# Fitting a minibinder to a thiamine pyrophosphate-binding protein

How does a small helical protein cover an oily patch that has charged groups beside it? This site on a bacterial thiamine pyrophosphate-binding protein mixes leucine, valine, alanine and methionine with arginine, histidine and aspartate. A binder has to shield nonpolar surface from water without leaving a buried charge unpaired.

Target sequence: MMNRDDVLRTLAKHRTDELVLTTMSTAQEWPAYSQSEFDFNARGTGMGHLPDMGLGLAVACPQRKVLVLNGDGSMLMNLGVLVTIGNAAPRNLILFVFQNDMYEVTGGQPIPGKECVNFAVMAKGAGFPHVFEFDELSAFDKELPHILKLDGPVFVTVKAGPSGKPLSTKAVPVLAAARALRETLSKAHR

The starting minibinder, 63 residues long: MSKEMKKVLKKELKYYKGIDKEIAEMIQDALDNDDDDDDDGNKYMGAMLLAMADPDFLRKIMR

Predicted starting complex, target first:
């Protein structure tokens, strides 16, 4: 299982002009690796709605790729969005899910992990034409340039545990993140 | 925003006011700024909200 900081650093290395949407833990981690005005780092997007918001941006902004950096808990809260995205078939949307398979036994009983869930199989079943899973950093680094050029929707599971590093910044309220992105896109796309 | 989009968002505002203050504020902001002289800036926020609130309607306008 990869280290989450290494994965985010690798994403930042290959990122150019894409919109990057984060929420919850990814919004607290991503700003350490990116200072782009095309980032959306929101404290909360209610009930697992970051992929919905990414779909909306993909529709409204077809000239840019939209990368959604979703947590596995957030994905589980709204699995139905996979069908929504699959049916909409946005060419410019890539949905990443950071899956933490780390599983600790507490008091001799396993804490339910997320390793019994296969998000990529669910996305393929929902109509995603391209699905990927990575648990090794060099493979992820090698494939990412190709993934970024595919016609979407693309689904990518990234098996990565927490780095243990301090969080680099606080996420902002969703309204503030949305206002900033609206202003940036209006200016960039005139 | 279209009048149809505004109707959806006004209904969703009523729902979210009791559920999620931040989403409700985002919806209210989109409704309040529709008459501003922004060229197309509000379309990004409207699309994000519409995809969350009524994805079936979003599909119709994509086709």
């Amino acid at each position: 299982m990869m280290n989450r900081d290494d994965v985010l650093r690798t994403l930042a290395k290959h990122r150019t002009d894409e919109l990057v949407l984060t929420t919850m833990s990814t919004a607290q981690e991503w700003p350490a690796y990116s200072q782009s005005e095309f980032d959306f780092n929101a404290r909360g997007t209610g009930m697992g709605h970051l992929p919905d918001m990414g779909l909306g941006l993909a529709v409204a902004c077809p000239q840019r790729k939209v990368l959604v950096l979703n947590g596995d808990g957030s994905m589980l809260m709204n699995l139905g969005v996979l069908v929504t995205i699959g049916n909409a078939a946005p060419r410019n949307l890539i949905l990443f899910v950071f899956q933490n398979d780390m599983y600790e036994v507490t008091g001799g009983q396993p804490i339910p992990g997320k390793e019994c869930v296969n998000f990529a199989v669910m996305a393929k079943g929902a109509g995603f034409p391209h699905v990927f899973e990575f648990d090794e950093l060099s493979a992820f680094d090698k494939e990412l340039p190709h993934i970024l050029k595919l016609d979407g929707p693309v689904f990518v599971t990234v098996k990565a545990g927490p780095s243990g590093k301090p969080l680099s910044t606080k996420a902002v309220p969703v309204l503030a993140a949305a206002r900033a992105l609206r202003e940036t896109l209006s200016k960039a796309h005139r | 925003m279209s009048k149809e989009m505004k109707k959806v968002l006004k209904k969703e505002l009523k729902y979210y006011k009791g559920i999620d203050k931040e989403i409700a504020e985002m919806i209210q902001d989109a409704l309040d700024n529709d008459d501003d002289d922004d060229d197309d800036g509000n379309k990004y926020m409207g699309a994000m909200l519409l995809a969350m609130a009524d994805p079936d309607f979003l599909r119709k306008i994509m086709r």

At the outset, the binder's helix 2 rests M26 against target V174 and A178, while its D29 forms salt bridges with target R179 and R182. Helix 3 presents binder Y44, M45, A47, M48 and M52, and helix 4 reaches target V59, T84 and A88.

All structures and outcomes here are computer predictions, not measurements. Each round makes one mutation in the binder and compares the result with the best design so far.

## Round 1: D20L

Problem: What happens when D20L replaces a loop aspartate with leucine?

Solution: The variant is a far poorer predicted binder and is dropped. Binder D20 only grazes target G46, yet with leucine the binder cannot be placed reliably. So slight a contact does not explain the loss, though aspartate may help shape the loop.

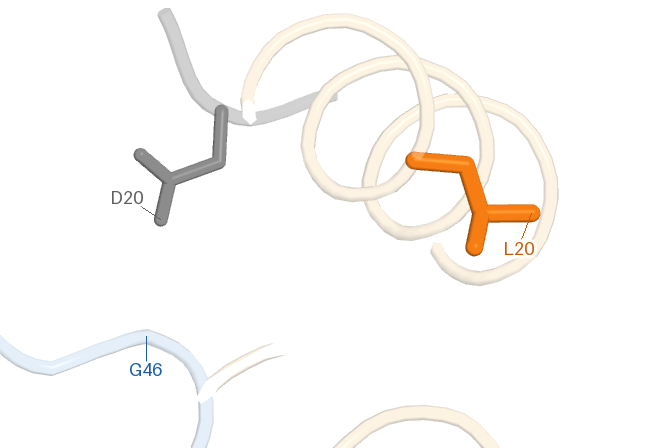
D20L near target G46, with the variant laid onto the earlier pose, the old side chain gray, the new one orange and the target blue. In every panel, a dashed line is a polar contact in that particular model; the text goes by what most predictions agree on, which may be fewer bonds.

## Round 2: R59I

Problem: How does helix 4 respond when R59I trades arginine for isoleucine?

Solution: The modelled interaction gets stronger, and R59I is carried forward. Both side chains lie against target A88. Alanine offers only a methyl group, so a compact hydrocarbon plausibly suits it better than a long, flexible, charged chain.

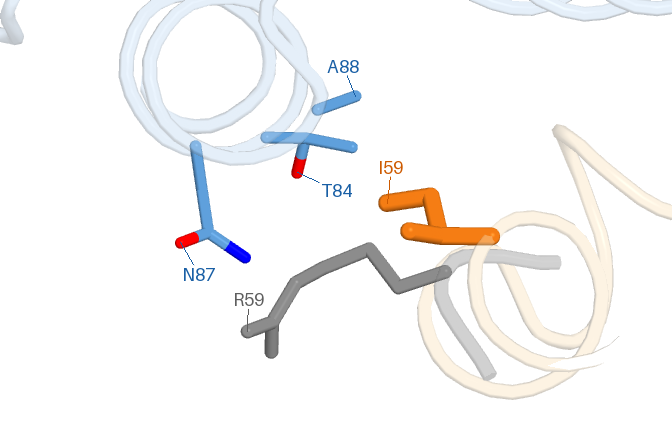
R59I beside target T84, N87 and A88.

## Round 3: A51G

Problem: What does removing a methyl group from helix 3 with A51G do?

Solution: It is predicted to be advantageous and is kept. Alanine and glycine alike only brush target D52 and G56. Elsewhere, binder E22 gains a salt bridge to target R43 and contact with P173, while binder M52 leaves target D52. Glycine usually destabilizes helices, but here it may let the binder settle differently.

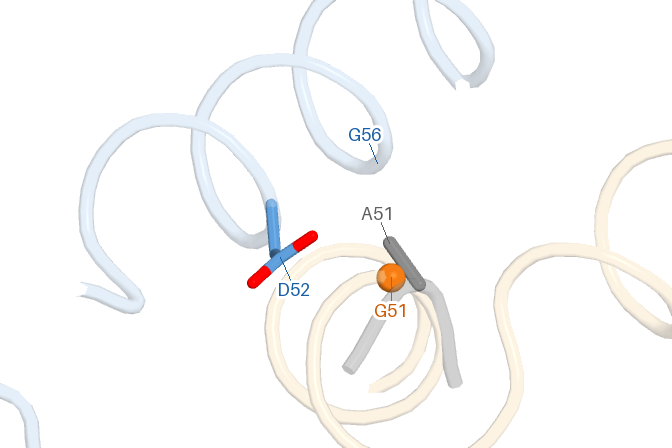
A51G beside target D52 and G56.

## Round 4: P55Y

Problem: How does P55Y, proline to tyrosine in helix 4, fare?

Solution: The modelled interaction gets much weaker, so proline stays. Binder P55 sits against target T84. Tyrosine keeps that contact, reaches target L55 and A88, and hydrogen-bonds to the A88 backbone, but binder M26 loses target V174. The large ring may win its local contacts at the expense of the overall fit.

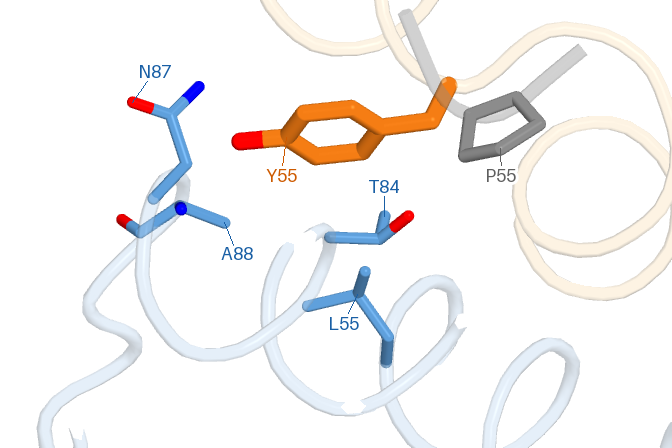
P55Y among target L55, T84, N87 and A88.

## Round 5: E22G

Problem: What follows when E22G strips a side chain from helix 2?

Solution: Predicted binding is about the same, and the mutation is not adopted. The salt bridge to target R43 and the contact with P173 disappear, leaving glycine skimming target V174. Binder E25 and Y44 gain packing against target L175 and H189, respectively. These may compensate, or the salt bridge may be worth little in competition with water.

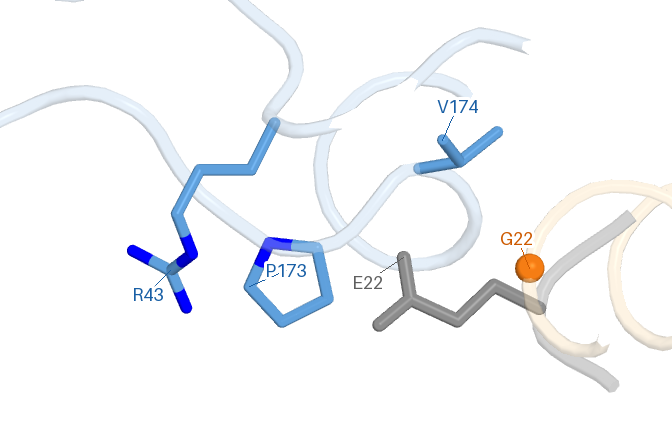
E22G with target R43, P173 and V174.

## Round 6: M45Y

Problem: Does helix 3 favor methionine or the tyrosine of M45Y?

Solution: M45Y is predicted to be very damaging and is discarded. Binder M45 nestles among target A178, L181 and R182, whereas tyrosine misses L181. In helix 2, binder E22 loses target R43 and P173, and binder I23 loses target T45. A rigid ring probably cannot follow the surface as flexible methionine does.

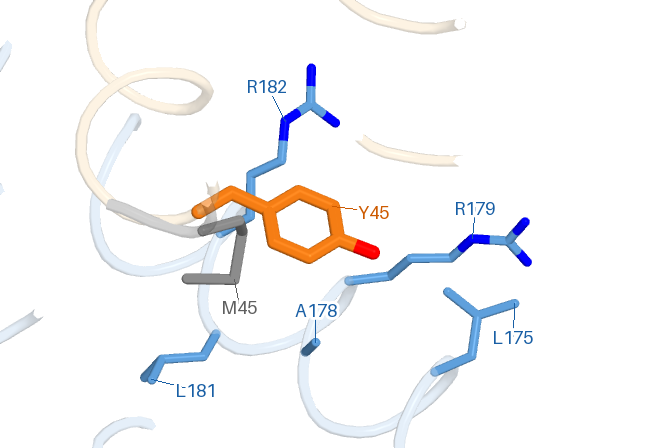
M45Y against target A178, L181 and R182.

## Round 7: L58F

Problem: What is the effect of enlarging a helix 4 leucine with L58F?

Solution: It is predicted to be tolerated, with no clear gain, so leucine remains. In this model binder L58 only grazes target G56, while phenylalanine lies against both G56 and V59. Binder A47 loses its own contact with target G56, so the changes may cancel.

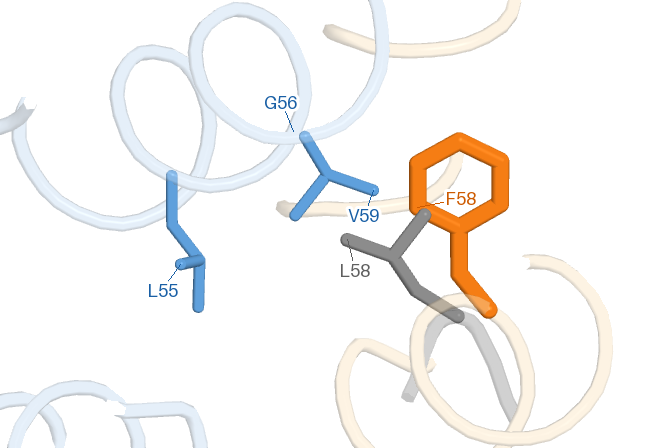
L58F near target L55, G56 and V59.

## Round 8: Y44E

Problem: How does the design take Y44E, tyrosine to glutamate in helix 3?

Solution: The result is a poorer predicted binder, and it is set aside. Binder Y44 touches target L57, A60, C61 and L185 and hydrogen-bonds to H189. Glutamate preserves all of this except the L57 contact. The hydrogen bond is apparently not enough when a charge replaces a ring in largely nonpolar surroundings.

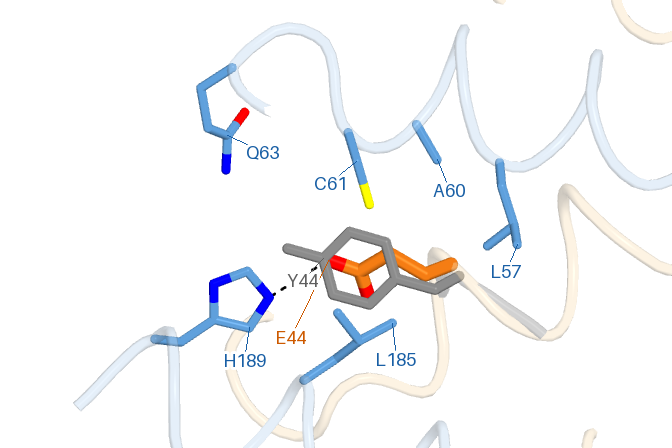
Y44E among target L57, A60, C61, L185 and H189.

## Round 9: F57L

Problem: What comes of F57L, phenylalanine to leucine in helix 4?

Solution: This is a better predicted binder and becomes the best design so far. Neither side chain makes lasting contact with the target, and binder M62 loses target V59. The contacts do not explain the gain, although altered packing within the binder is one possibility.

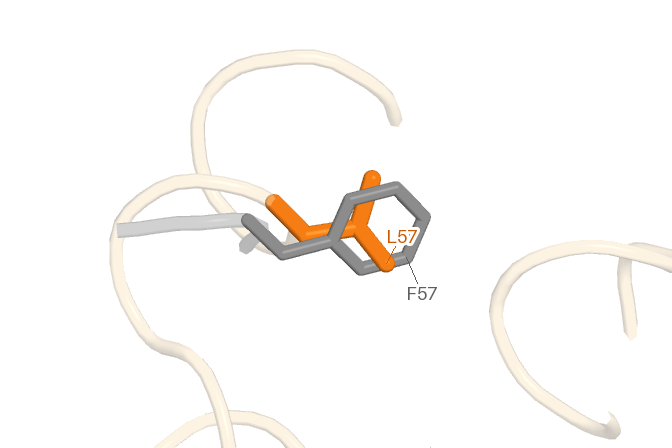
F57L, with no target residue close enough to draw.

## Round 10: D40E

Problem: Does it matter if D40E lengthens an acidic side chain in helix 3?

Solution: The modelled interaction is essentially unchanged, and aspartate stays. Either residue makes only glancing contact with target S186, and the charge is conserved. Binder E22 gains packing and a backbone hydrogen bond at target V174, and binder E25 meets target L175, without evident benefit.

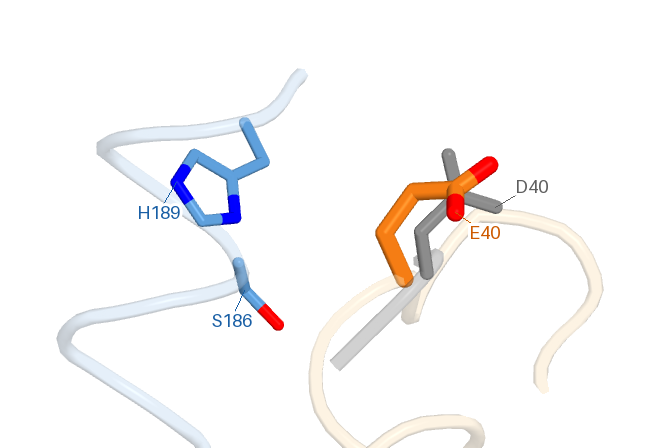
D40E near target S186 and H189.

## Round 11: Y44K

Problem: What does Y44K do by placing a positive charge in helix 3?

Solution: It is predicted to be damaging, so tyrosine is retained. Lysine still meets target A60, C61 and L185 and adds a hydrogen bond to the backbone of target R190, but gives up L57 and H189. With both charges faring poorly, the loss of the broad ring looks more important than the sign of the charge.

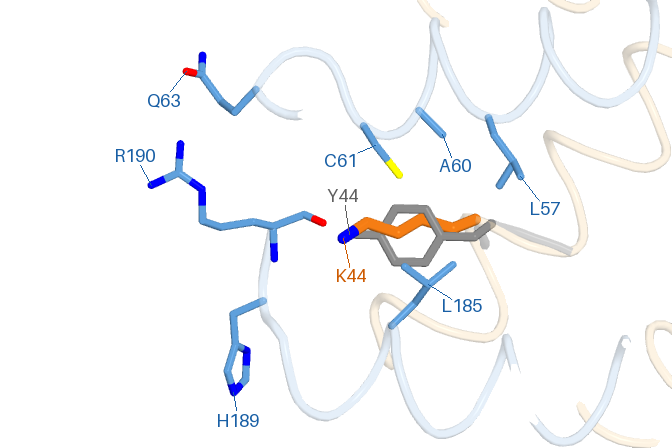
Y44K among target L57, A60, C61, L185, H189 and R190.

## Round 12: M52V

Problem: How does M52V, methionine to valine, play out in helix 3?

Solution: The modelled interaction gets weaker, and the variant is dropped. Valine keeps methionine's contacts with target H49 and M53 and adds D52. However, binder E22 and I23 part from target R43, P173 and T45. The shorter, branched residue may shift the binder's seating, and valine is also less suited to helices.

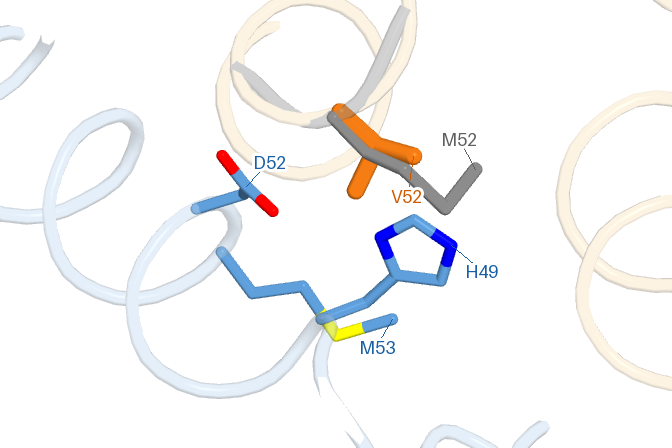
M52V beside target H49, D52 and M53.

## Round 13: E12R

Problem: What happens when E12R reverses a charge in helix 1?

Solution: The reversal gives a poorer predicted binder and is not kept. Neither residue engages the target consistently, and binder M62 regains target V59, so the contacts offer no explanation. Arginine might disturb the charge balance of this lysine-rich helix.

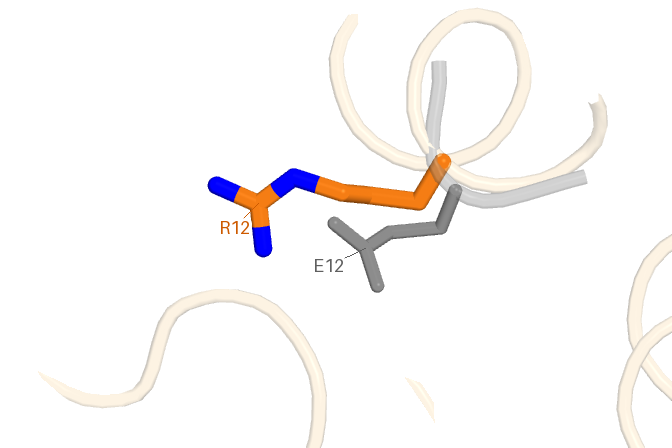
E12R, with no target residue near enough to show.

## Round 14: M48F

Problem: How does phenylalanine compare with methionine when M48F alters helix 3?

Solution: The modelled interaction becomes far weaker, so methionine stays. Both residues contact target F40, M53 and L57. As with M45Y and M52V, though, binder E22 and I23 lose their partners, target R43, P173 and T45. The bulkier ring may reach the same neighbors only by displacing the binder.

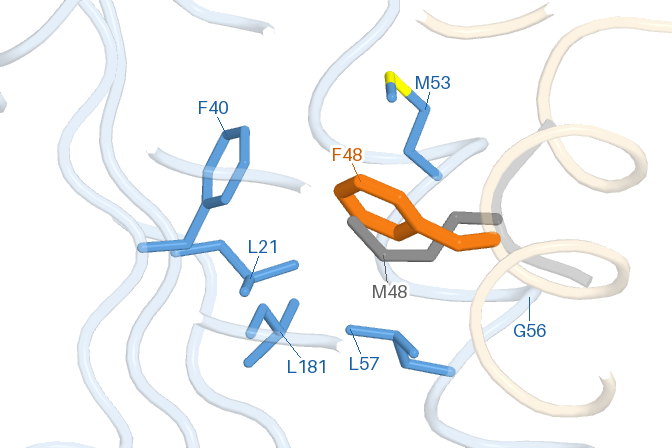
M48F among target L21, F40, M53, G56, L57 and L181.

## Round 15: L58Q

Problem: What does a polar amide, introduced by L58Q, do in helix 4?

Solution: L58Q is predicted to be highly damaging and is rejected. In the best design so far, binder L58 now lies against target L55, G56 and V59. Glutamine leaves them and merely brushes target T84. Since phenylalanine is tolerated in round 7, nonpolar character seems to matter more here than exact shape.

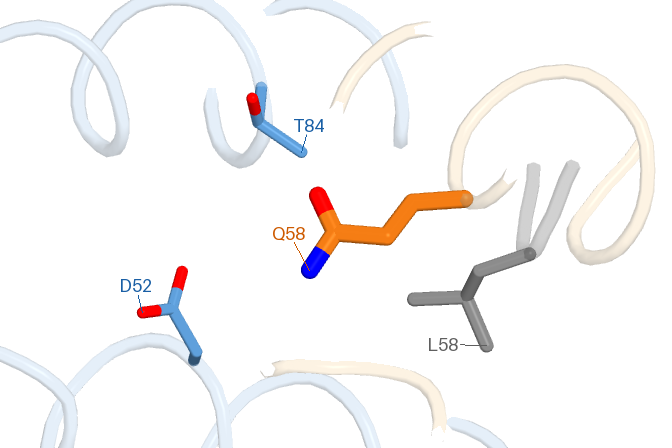
L58Q near target D52 and T84, with the old binder laid onto the new pose.

## Round 16: Y44H

Problem: How does Y44H, which gives helix 3 a smaller aromatic ring, turn out?

Solution: It makes a much poorer predicted binder, and tyrosine remains. Histidine holds on to target A60, C61 and L185 but loses L57 and H189. Every replacement tried here loses target L57, suggesting that tyrosine's reach matters. The contacts leave unclear why histidine costs so much.

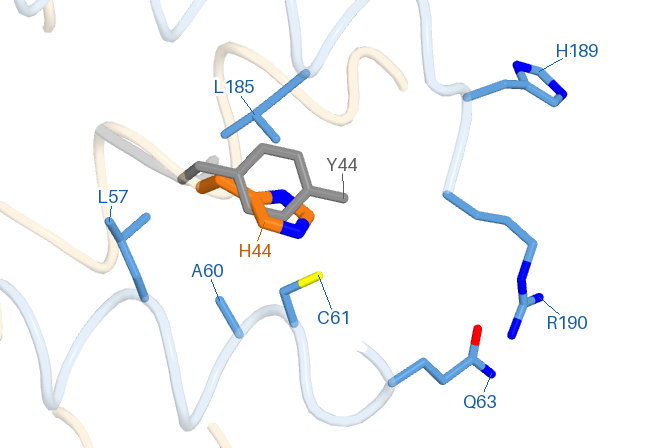
Y44H among target L57, A60, C61, L185 and H189.

## Round 17: E25D

Problem: What changes when E25D shortens an acidic side chain in helix 2?

Solution: Predicted binding holds roughly level, so glutamate stays. Binder E25 skims target L175, and aspartate sits more firmly against it. A carboxylate has little to offer a leucine, which may be why the closer contact brings no clear benefit.

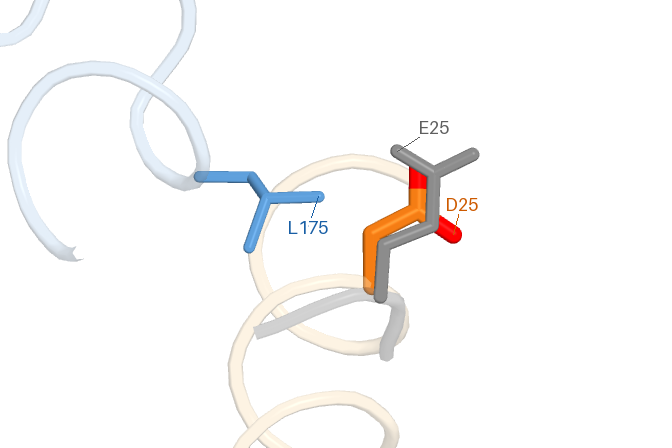
E25D beside target L175.

## Round 18: D39Y

Problem: What is the effect of D39Y, aspartate to tyrosine in the loop before helix 3?

Solution: The modelled interaction weakens, and the mutation is left out. Binder D39 hydrogen-bonds to target S186, whereas tyrosine finds no stable partner on the target. A short carboxylate is a good acceptor for a serine hydroxyl, and losing that bond probably contributes.

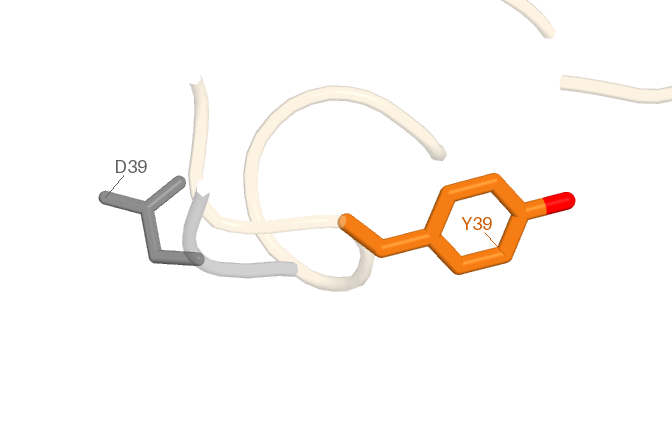
D39Y, with the old binder laid onto the new pose and no target residue close enough to draw.

## What this target wants

The best design overall carries R59I, A51G and F57L. It is a far better predicted binder than the start, with a confidently modelled interface.

Final sequence: MSKEMKKVLKKELKYYKGIDKEIAEMIQDALDNDDDDDDDGNKYMGAMLLGMADPDLLIKIMR

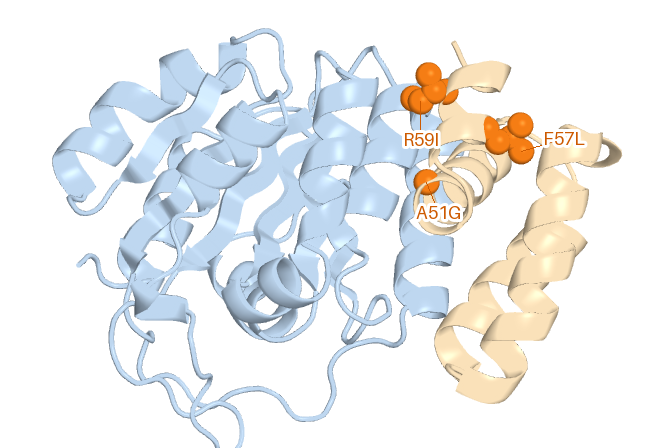
The final complex, with the target pale blue, the binder pale orange and the side chains that differ from the start as orange spheres.

The predictions favor a closely fitted, mostly nonpolar face on helix 3. Binder Y44 spans target L57, A60, C61, L185 and H189, and is preferred over glutamate, lysine and histidine. Flexible methionines do better than the aromatic rings tried at binder positions 45 and 48, and better than valine at 52. Glycine is favored over alanine at 51.

On the binder's helix 4, the models favor proline over tyrosine at 55, a hydrophobic residue such as leucine or phenylalanine at 58, and isoleucine over arginine at 59, against target A88.

Among the polar contacts, the predictions support keeping binder D39 for target S186. Binder D29 retains its salt bridges to target R179 and R182, although no round tests it, while binder positions 22, 25 and 40 tolerate the changes tried. Residues with little or no target contact count too, with binder E12, D20 and L57 each preferred to the alternative tested.

The predictions argue against extra bulk at binder positions 45, 48 and 55, charge at 44 and a polar side chain at 58. They also caution against judging a mutation by the contacts it adds, since a local gain can come with a poorer fit across the interface.